# Fitting a nanobody to a helical face of D-fructose-6-phosphate amidotransferase

How does a binder grip a surface that is both greasy and charged? This largely helical site on bacterial D-fructose-6-phosphate amidotransferase sets leucine, isoleucine, valine and proline beside several glutamates. Covering the nonpolar side chains releases water, but covering a carboxylate is costly unless the binder supplies a polar partner.

Target sequence: MAVYSISSINVKDWDKYREYMELVPAIIEQYGGRYLVRGGEIIADNTNWGLNRIVILEFPTIEQMDAFRNSSEYAPVASIRHEAADTVGFTVSNNE

Starting nanobody: EVQLVESGGGLVQAGGSLRLSCVASGITIKNRFMAWYRQPPGNERDWVATISRKSTYYADSVKGRFTVSRDNAKNTLYLQMNSLEPEDTATYYCWDFKNRIWGQGTLVTVSS

Every structure and every change in binding here is computed, not measured. Residues are numbered sequentially along each chain, with no antibody scheme. Swaps are always in the nanobody, and each variant is built on the running best and compared with it.

## 1. N99G/R100L

Problem: In CDR3, N99 has no steady contact, while R100 hydrogen-bonds to target Q30. What is your call on N99G/R100L: keep, cut, or indifferent?

Solution: Cut; predicted binding worsens sharply. No reliable bound arrangement emerges. Leucine cannot supply the hydrogen bond and glycine may loosen the loop, so either could be responsible.

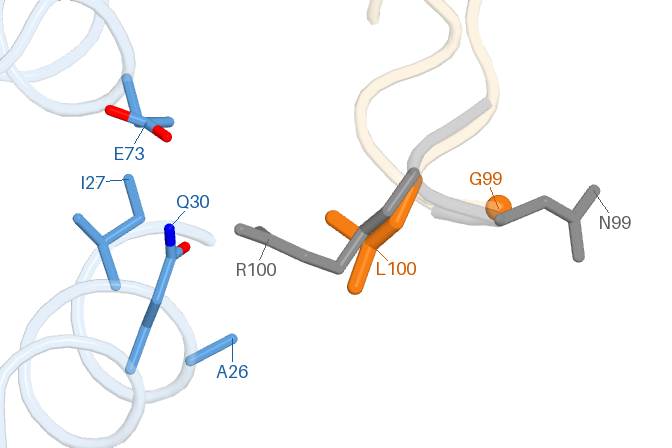
N99G/R100L laid onto the earlier design's pose near target A26, I27, Q30 and E73, with old side chains gray, new ones orange and target residues blue. Dashes in these pictures mark polar contacts in a single prediction; only those that persist from model to model count as bonds in the text.

## 2. R53H/F97Y

Problem: R53 in CDR2 forms salt bridges with target E19 and E22, and F97 in CDR3 rests on target L23 and P76. If the running best acquires R53H/F97Y, which way would binding move?

Solution: Far downward, the prediction says. The nanobody's placement becomes uncertain. Histidine is shorter and mostly uncharged, and tyrosine brings a hydroxyl to a nonpolar patch, but their effects cannot be separated.

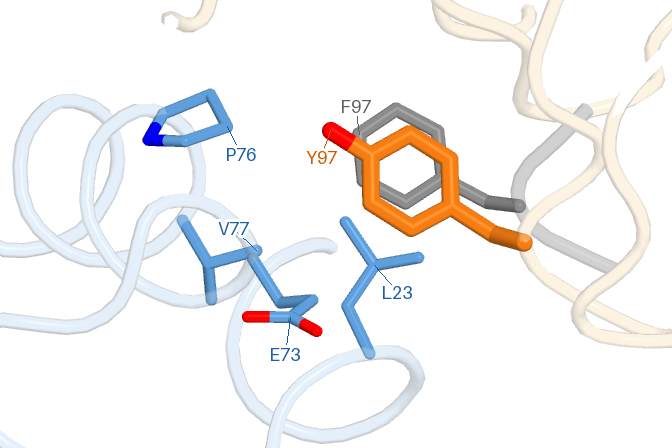
F97Y beside target L23, E73, P76 and V77.

## 3. S52G/F97Y

Problem: S52 in CDR2 hydrogen-bonds to target E19, and F97 lies against target L23 and P76. Is S52G/F97Y a gain, a loss, or neutral for binding?

Solution: A large predicted loss, again without a trustworthy pose. Glycine removes a hydroxyl that partners the carboxylate. F97Y is common to both poor results, which makes it a suspect without proving the case.

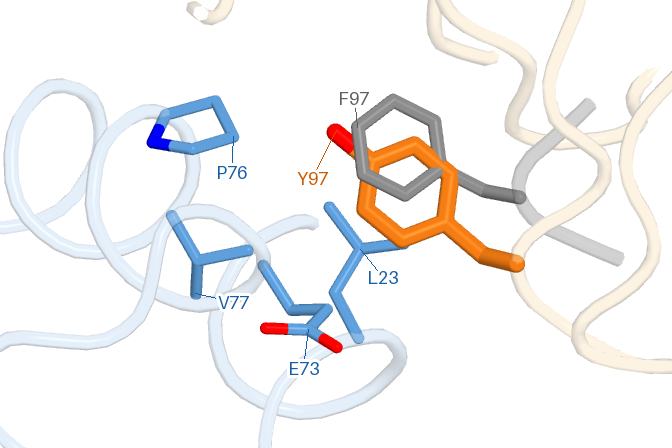
F97Y with target L23, E73, P76 and V77 around it.

## 4. T50V/S55N

Problem: In CDR2, T50 only grazes target P76, and S55 only grazes target K16. Is T50V/S55N worth synthesizing for tighter binding?

Solution: Yes; predicted binding improves greatly, and this becomes the running best. V50 packs against target P76, and N55 hydrogen-bonds to target E19. The binder's Y57 also gains a bond to target E19, and its F33 reaches target E22, while R53 lets go of target E19 and F97 leaves target P76.

Valine trades threonine's hydroxyl for a methyl, which plausibly suits the proline ring, and asparagine offers a donor with more reach than serine. The credit belongs to the pair.

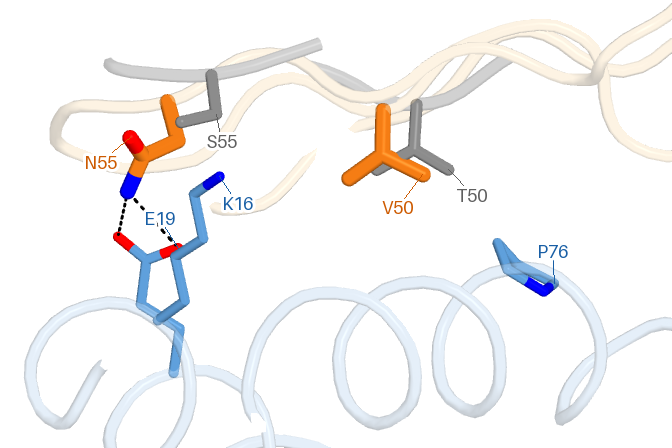
T50V/S55N near target K16, E19 and P76.

## 5. F33W/R100E

Problem: F33 in CDR1 covers target E19, E22 and L23, and R100 bonds to target Q30. Keep, cut, or indifferent on F33W/R100E?

Solution: Cut; modelled binding is much weaker. W33 trades target E22 for I80, and E100 hardly reaches target Q30. The binder's K54 backbone gains a bond to target E19, but Y57 loses target E83. The larger ring may shift the fit, and glutamate cannot donate hydrogen bonds as arginine does.

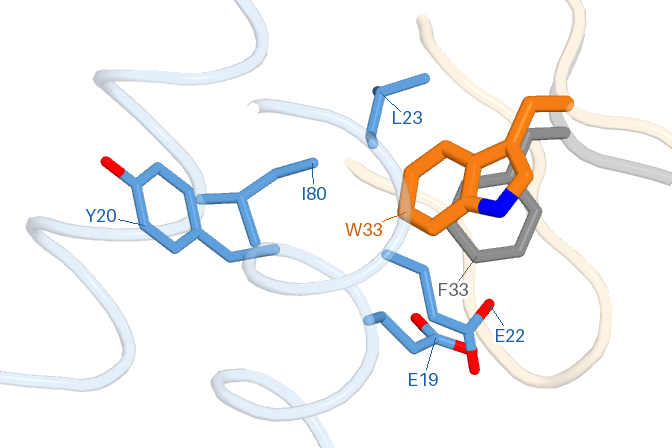
F33W among target E19, Y20, E22, L23 and I80.

## 6. Y57V/F97L

Problem: Y57 in CDR2 packs against target K16, I80 and E83 and bonds to E19. F97 now touches target L23 and V77. Where would Y57V/F97L send binding?

Solution: Steeply downward, by prediction. V57 touches just target S79 and E83, and L97 just target L23. Both smaller side chains seem to leave surface uncovered, and valine has no hydroxyl to offer.

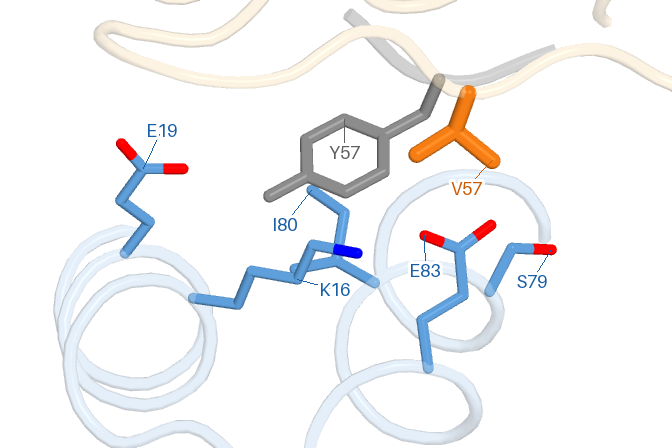
Y57V near target K16, E19, S79, I80 and E83.

## 7. F33Y/S52D

Problem: F33 sits on target E19, E22 and L23, and S52 bonds to that same E19. How would you label F33Y/S52D: gain, loss, or neutral?

Solution: A heavy computed loss, with no dependable pose. Aspartate puts a negative charge where a donor faced a carboxylate, so repulsion is a reasonable guess. The pair says little about tyrosine alone.

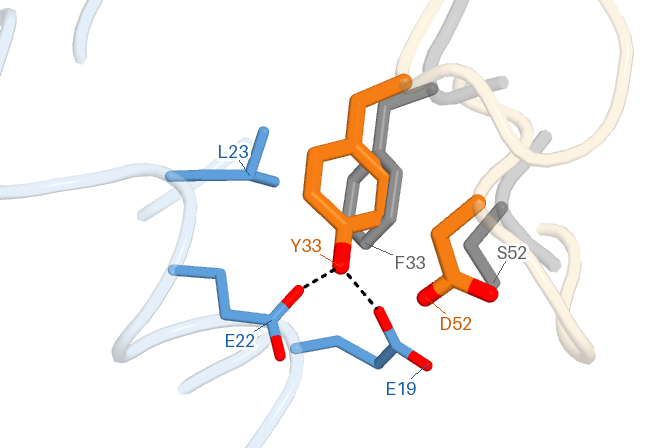
F33Y/S52D beside target E19, E22 and L23.

## 8. N55Y/Y57K

Problem: N55 and Y57 both bond to target E19, and Y57 also lies on target K16, I80 and E83. Does N55Y/Y57K merit synthesis?

Solution: No; it is predicted to bind far worse. Y55 takes over target K16 and I80, while K57 touches target S79 and forms a salt bridge with E83. Other contacts reshuffle: R53 regains target E19, for example, while framework residues Y37 and W47 lose target P76 and S79 respectively. New salt bridges apparently cannot repay two lost hydrogen bonds and the disturbed packing.

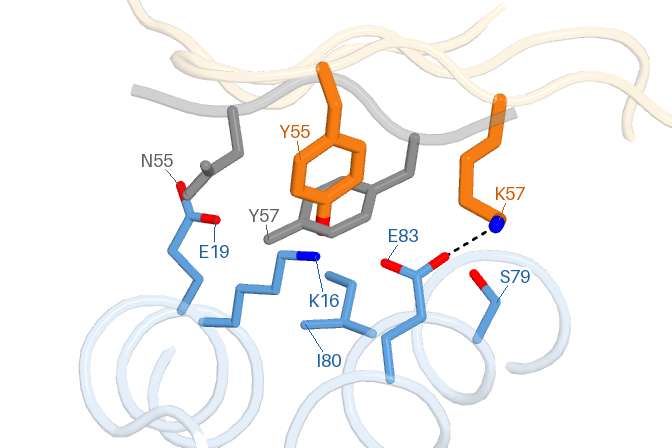
N55Y/Y57K among target K16, E19, S79, I80 and E83.

## 9. F33M/N55D

Problem: F33 contacts target E19, E22 and L23, and N55 bonds to target E19. Would you keep F33M/N55D, cut it, or be indifferent?

Solution: Cut; predicted binding worsens. M33 retains all three neighbors, but D55 merely brushes target K16. Both 55 and 57 lose their bonds to target E19, although the R53 backbone gains one. Replacing an amide donor with an acid is a likely cost, and methionine may add to it.

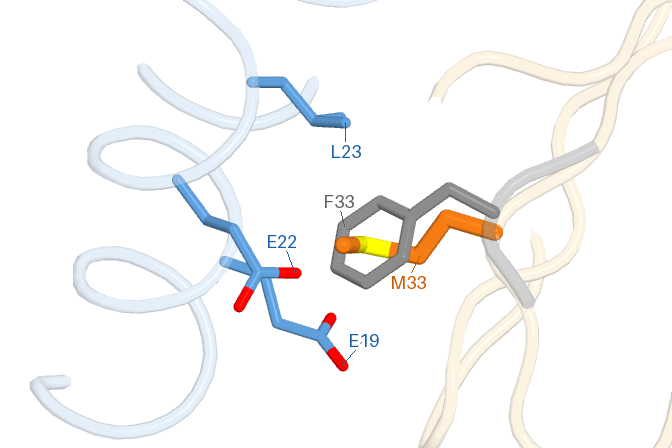
F33M against target E19, E22 and L23.

## 10. V50I/N55D

Problem: V50 rests on target P76, and N55 bonds to target E19. Suppose the running best acquires V50I/N55D: which way does binding go?

Solution: Downward, in the model. I50 still meets target P76, but Y37 no longer does. D55 sits close to the like charge of target E19, which again loses its bond from Y57 and gains one from the R53 backbone. The repeated pattern suggests that aspartate disrupts this network.

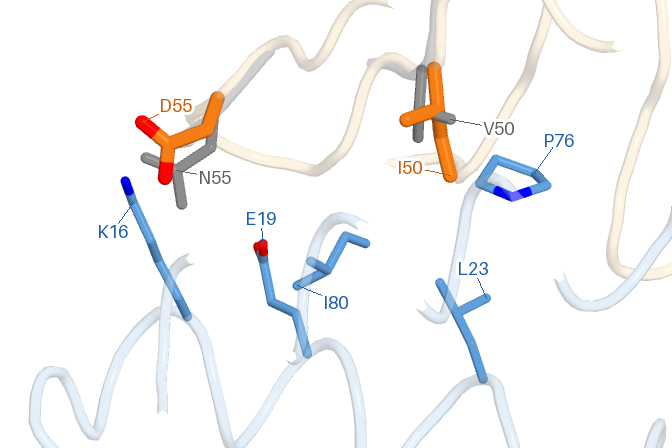
V50I/N55D near target K16, E19, L23, P76 and I80.

## 11. V50I/F97Y

Problem: V50 touches target P76, and F97 touches target L23 and V77. Gain, loss, or neutral for V50I/F97Y?

Solution: A predicted loss. Both positions keep their partners, and Y97 even adds a hydrogen bond to the backbone of target E73. The contacts do not explain the decline, though crowding or the cost of stripping water from the hydroxyl might.

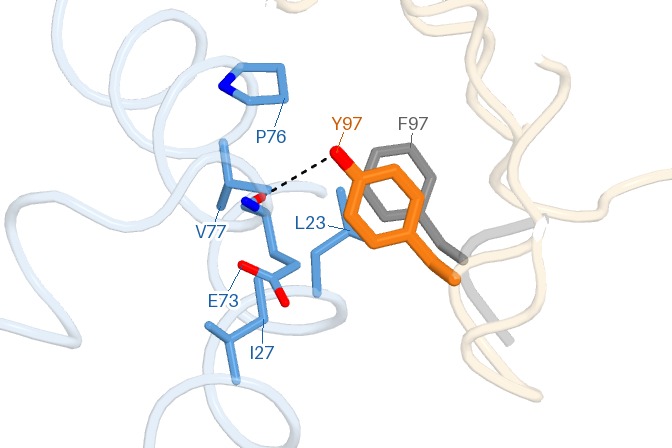
F97Y among target L23, I27, E73, P76 and V77.

## 12. F33Y/R53S

Problem: F33 packs against target E19, E22 and L23, and R53 has a salt bridge with target E22. Is F33Y/R53S worth making for tighter binding?

Solution: Yes; it is expected to bind better, and it becomes the running best. Y33 keeps the packing and adds a hydrogen bond to target E22. S53 makes no lasting contact, and R100 now also packs against target Q30.

Tyrosine may take over from arginine as the glutamate's partner. The salt bridge appears dispensable here, and the tolerance of Y33 casts more suspicion on S52D in variant 7.

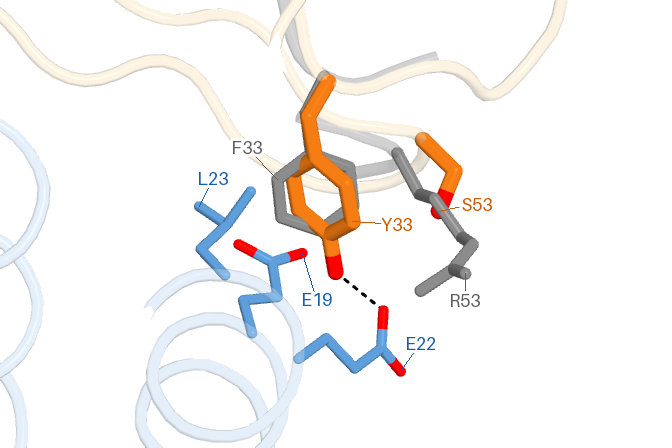
F33Y/R53S beside target E19, E22 and L23.

## 13. Y33R/Y57I

Problem: Y33 covers target E19, E22 and L23 and bonds to E22. Y57 covers target K16, I80 and E83 and bonds to E19. Your call on Y33R/Y57I: keep, cut, or indifferent?

Solution: Cut; computed binding falls sharply, and no convincing pose remains. Arginine might seem suited to glutamates, but the pair removes two rings that each combine packing with a hydrogen bond, probably too much to replace.

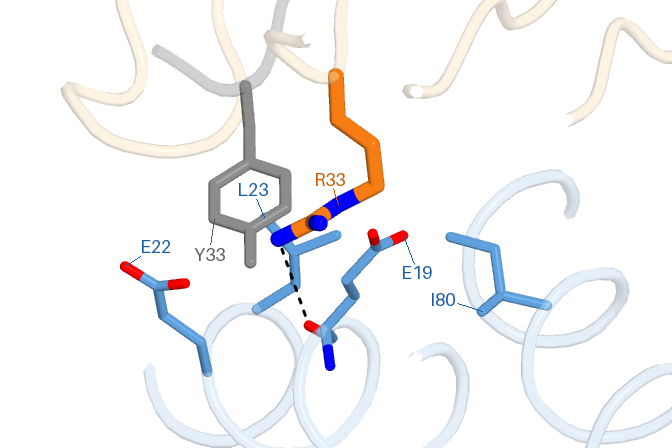
Y33R near target E19, E22, L23 and I80.

## 14. K54S/Y57I

Problem: K54 in CDR2 only skims target D15 and E19, while Y57 bonds to target E19 and lies on K16, I80 and E83. Which direction would K54S/Y57I take binding?

Solution: Far downward, as modelled, with the pose unresolved. Losing the well-connected tyrosine is the likelier cause, though lysine's charge may help near the acids even without close contact.

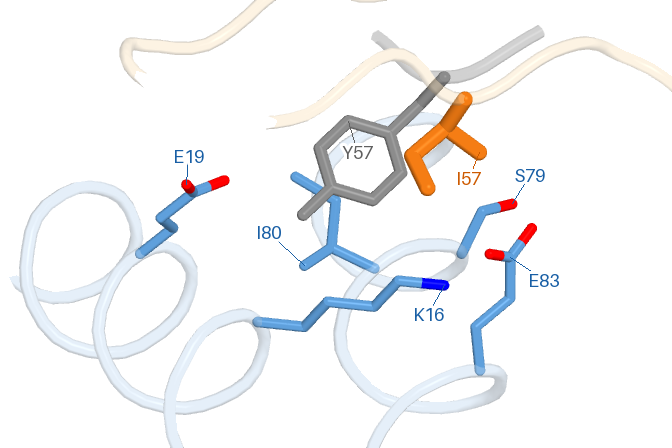
Y57I near target K16, E19, S79, I80 and E83.

## 15. S52M/Y57L

Problem: S52 and Y57 each offer a hydroxyl to target E19, and Y57 packs against target K16, I80 and E83. Does S52M/Y57L count as gain, loss, or neutral?

Solution: A large predicted loss. M52 packs against target E19 and I80, and L57 against target S79, I80 and E83. The binder's backbone at 53, 54 and 55 now bonds to target E19, yet this does not appear to make up for the two hydroxyls and the ring.

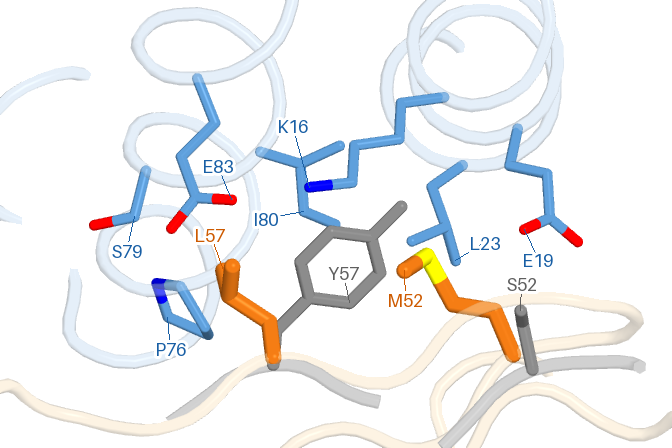
S52M/Y57L among target K16, E19, L23, P76, S79, I80 and E83.

## 16. S52H/R100Q

Problem: S52 bonds to target E19, and R100 both bonds to and packs against target Q30. Would you synthesize S52H/R100Q in search of tighter binding?

Solution: No; predicted binding is much worse. Both hydrogen bonds survive, and only the packing on target Q30 goes, so contacts hardly explain so large a drop. Histidine's bulk or the loss of arginine's charge may matter.

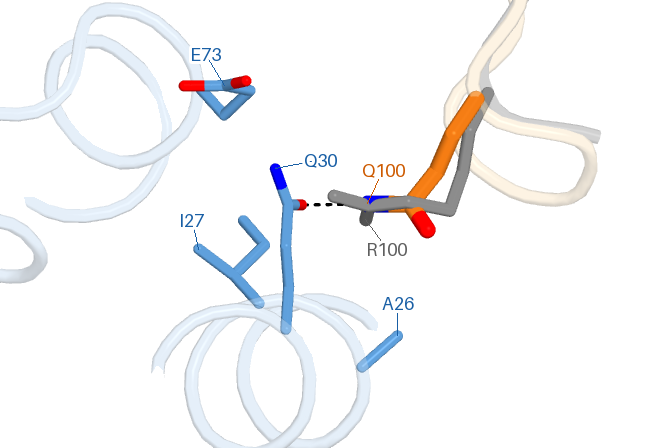
R100Q near target A26, I27, Q30 and E73.

## 17. K54S/R100L

Problem: K54 lightly touches target D15 and E19, and R100 holds target Q30 by a hydrogen bond and packing. Keep, cut, or indifferent on K54S/R100L?

Solution: Cut; modelled binding worsens greatly. S54 scarcely meets target E19, and L100 packs against target Q30 without bonding. Both swaps also remove positive charge facing an acidic site, which could contribute.

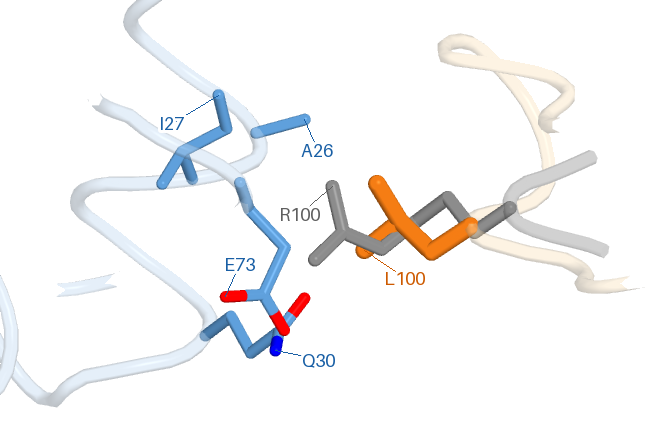
R100L beside target A26, I27, Q30 and E73.

## 18. N55S/R100L

Problem: N55 bonds to and packs against target E19, as R100 does with target Q30. If the running best takes on N55S/R100L, where does binding move?

Solution: Far downward, by prediction. S55 hardly reaches target E19, and L100 keeps only the packing. F97 regains target P76, but this seems a poor exchange for two hydrogen bonds.

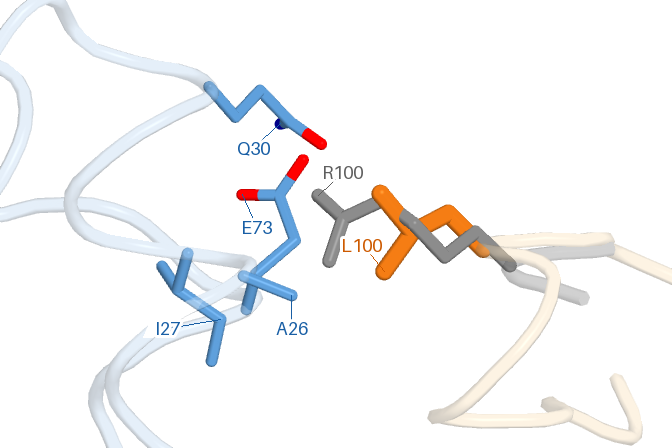
R100L with target A26, I27, Q30 and E73 nearby.

## What this target wants from a binder

The overall best is variant 12, which carries F33Y/T50V/R53S/S55N. It has a confidently modelled interface and is predicted to bind far better than the start.

Final nanobody: EVQLVESGGGLVQAGGSLRLSCVASGITIKNRYMAWYRQPPGNERDWVAVISSKNTYYADSVKGRFTVSRDNAKNTLYLQMNSLEPEDTATYYCWDFKNRIWGQGTLVTVSS

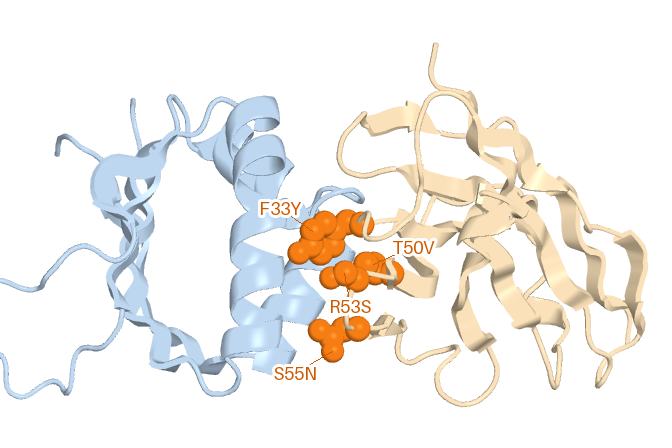
The whole final complex, with the target pale blue, the binder pale orange and the side chains changed from the start as orange spheres.

Because swaps always come in pairs, preferences at single positions are inferences. The predictions favor neutral hydrogen-bond donors around the target's glutamates: the binder's S52, N55 and Y57 converge on target E19, and its Y33 partners target E22. Both tyrosines also pack, Y33 reaching target L23 and Y57 spanning target K16, I80 and E83.

On the nonpolar patch, they favor valine at binder position 50 against target P76, and phenylalanine at 97 against target L23 and V77. Framework residues Y37 and W47, never varied, cover target S72, A75, P76 and S79, with Y37 bonding to the S72 backbone. Arginine is preferred at binder position 100, facing target Q30, while 53 can do without it when Y33 is present.

The predictions argue against acids at binder positions 52 and 55, a larger or smaller residue at 52, extra bulk at 50 or 97, and replacing Y57 or R100. They favor side chains that pack closely while satisfying the target's polar groups, and an added salt bridge or hydrogen bond is no guarantee of a better design.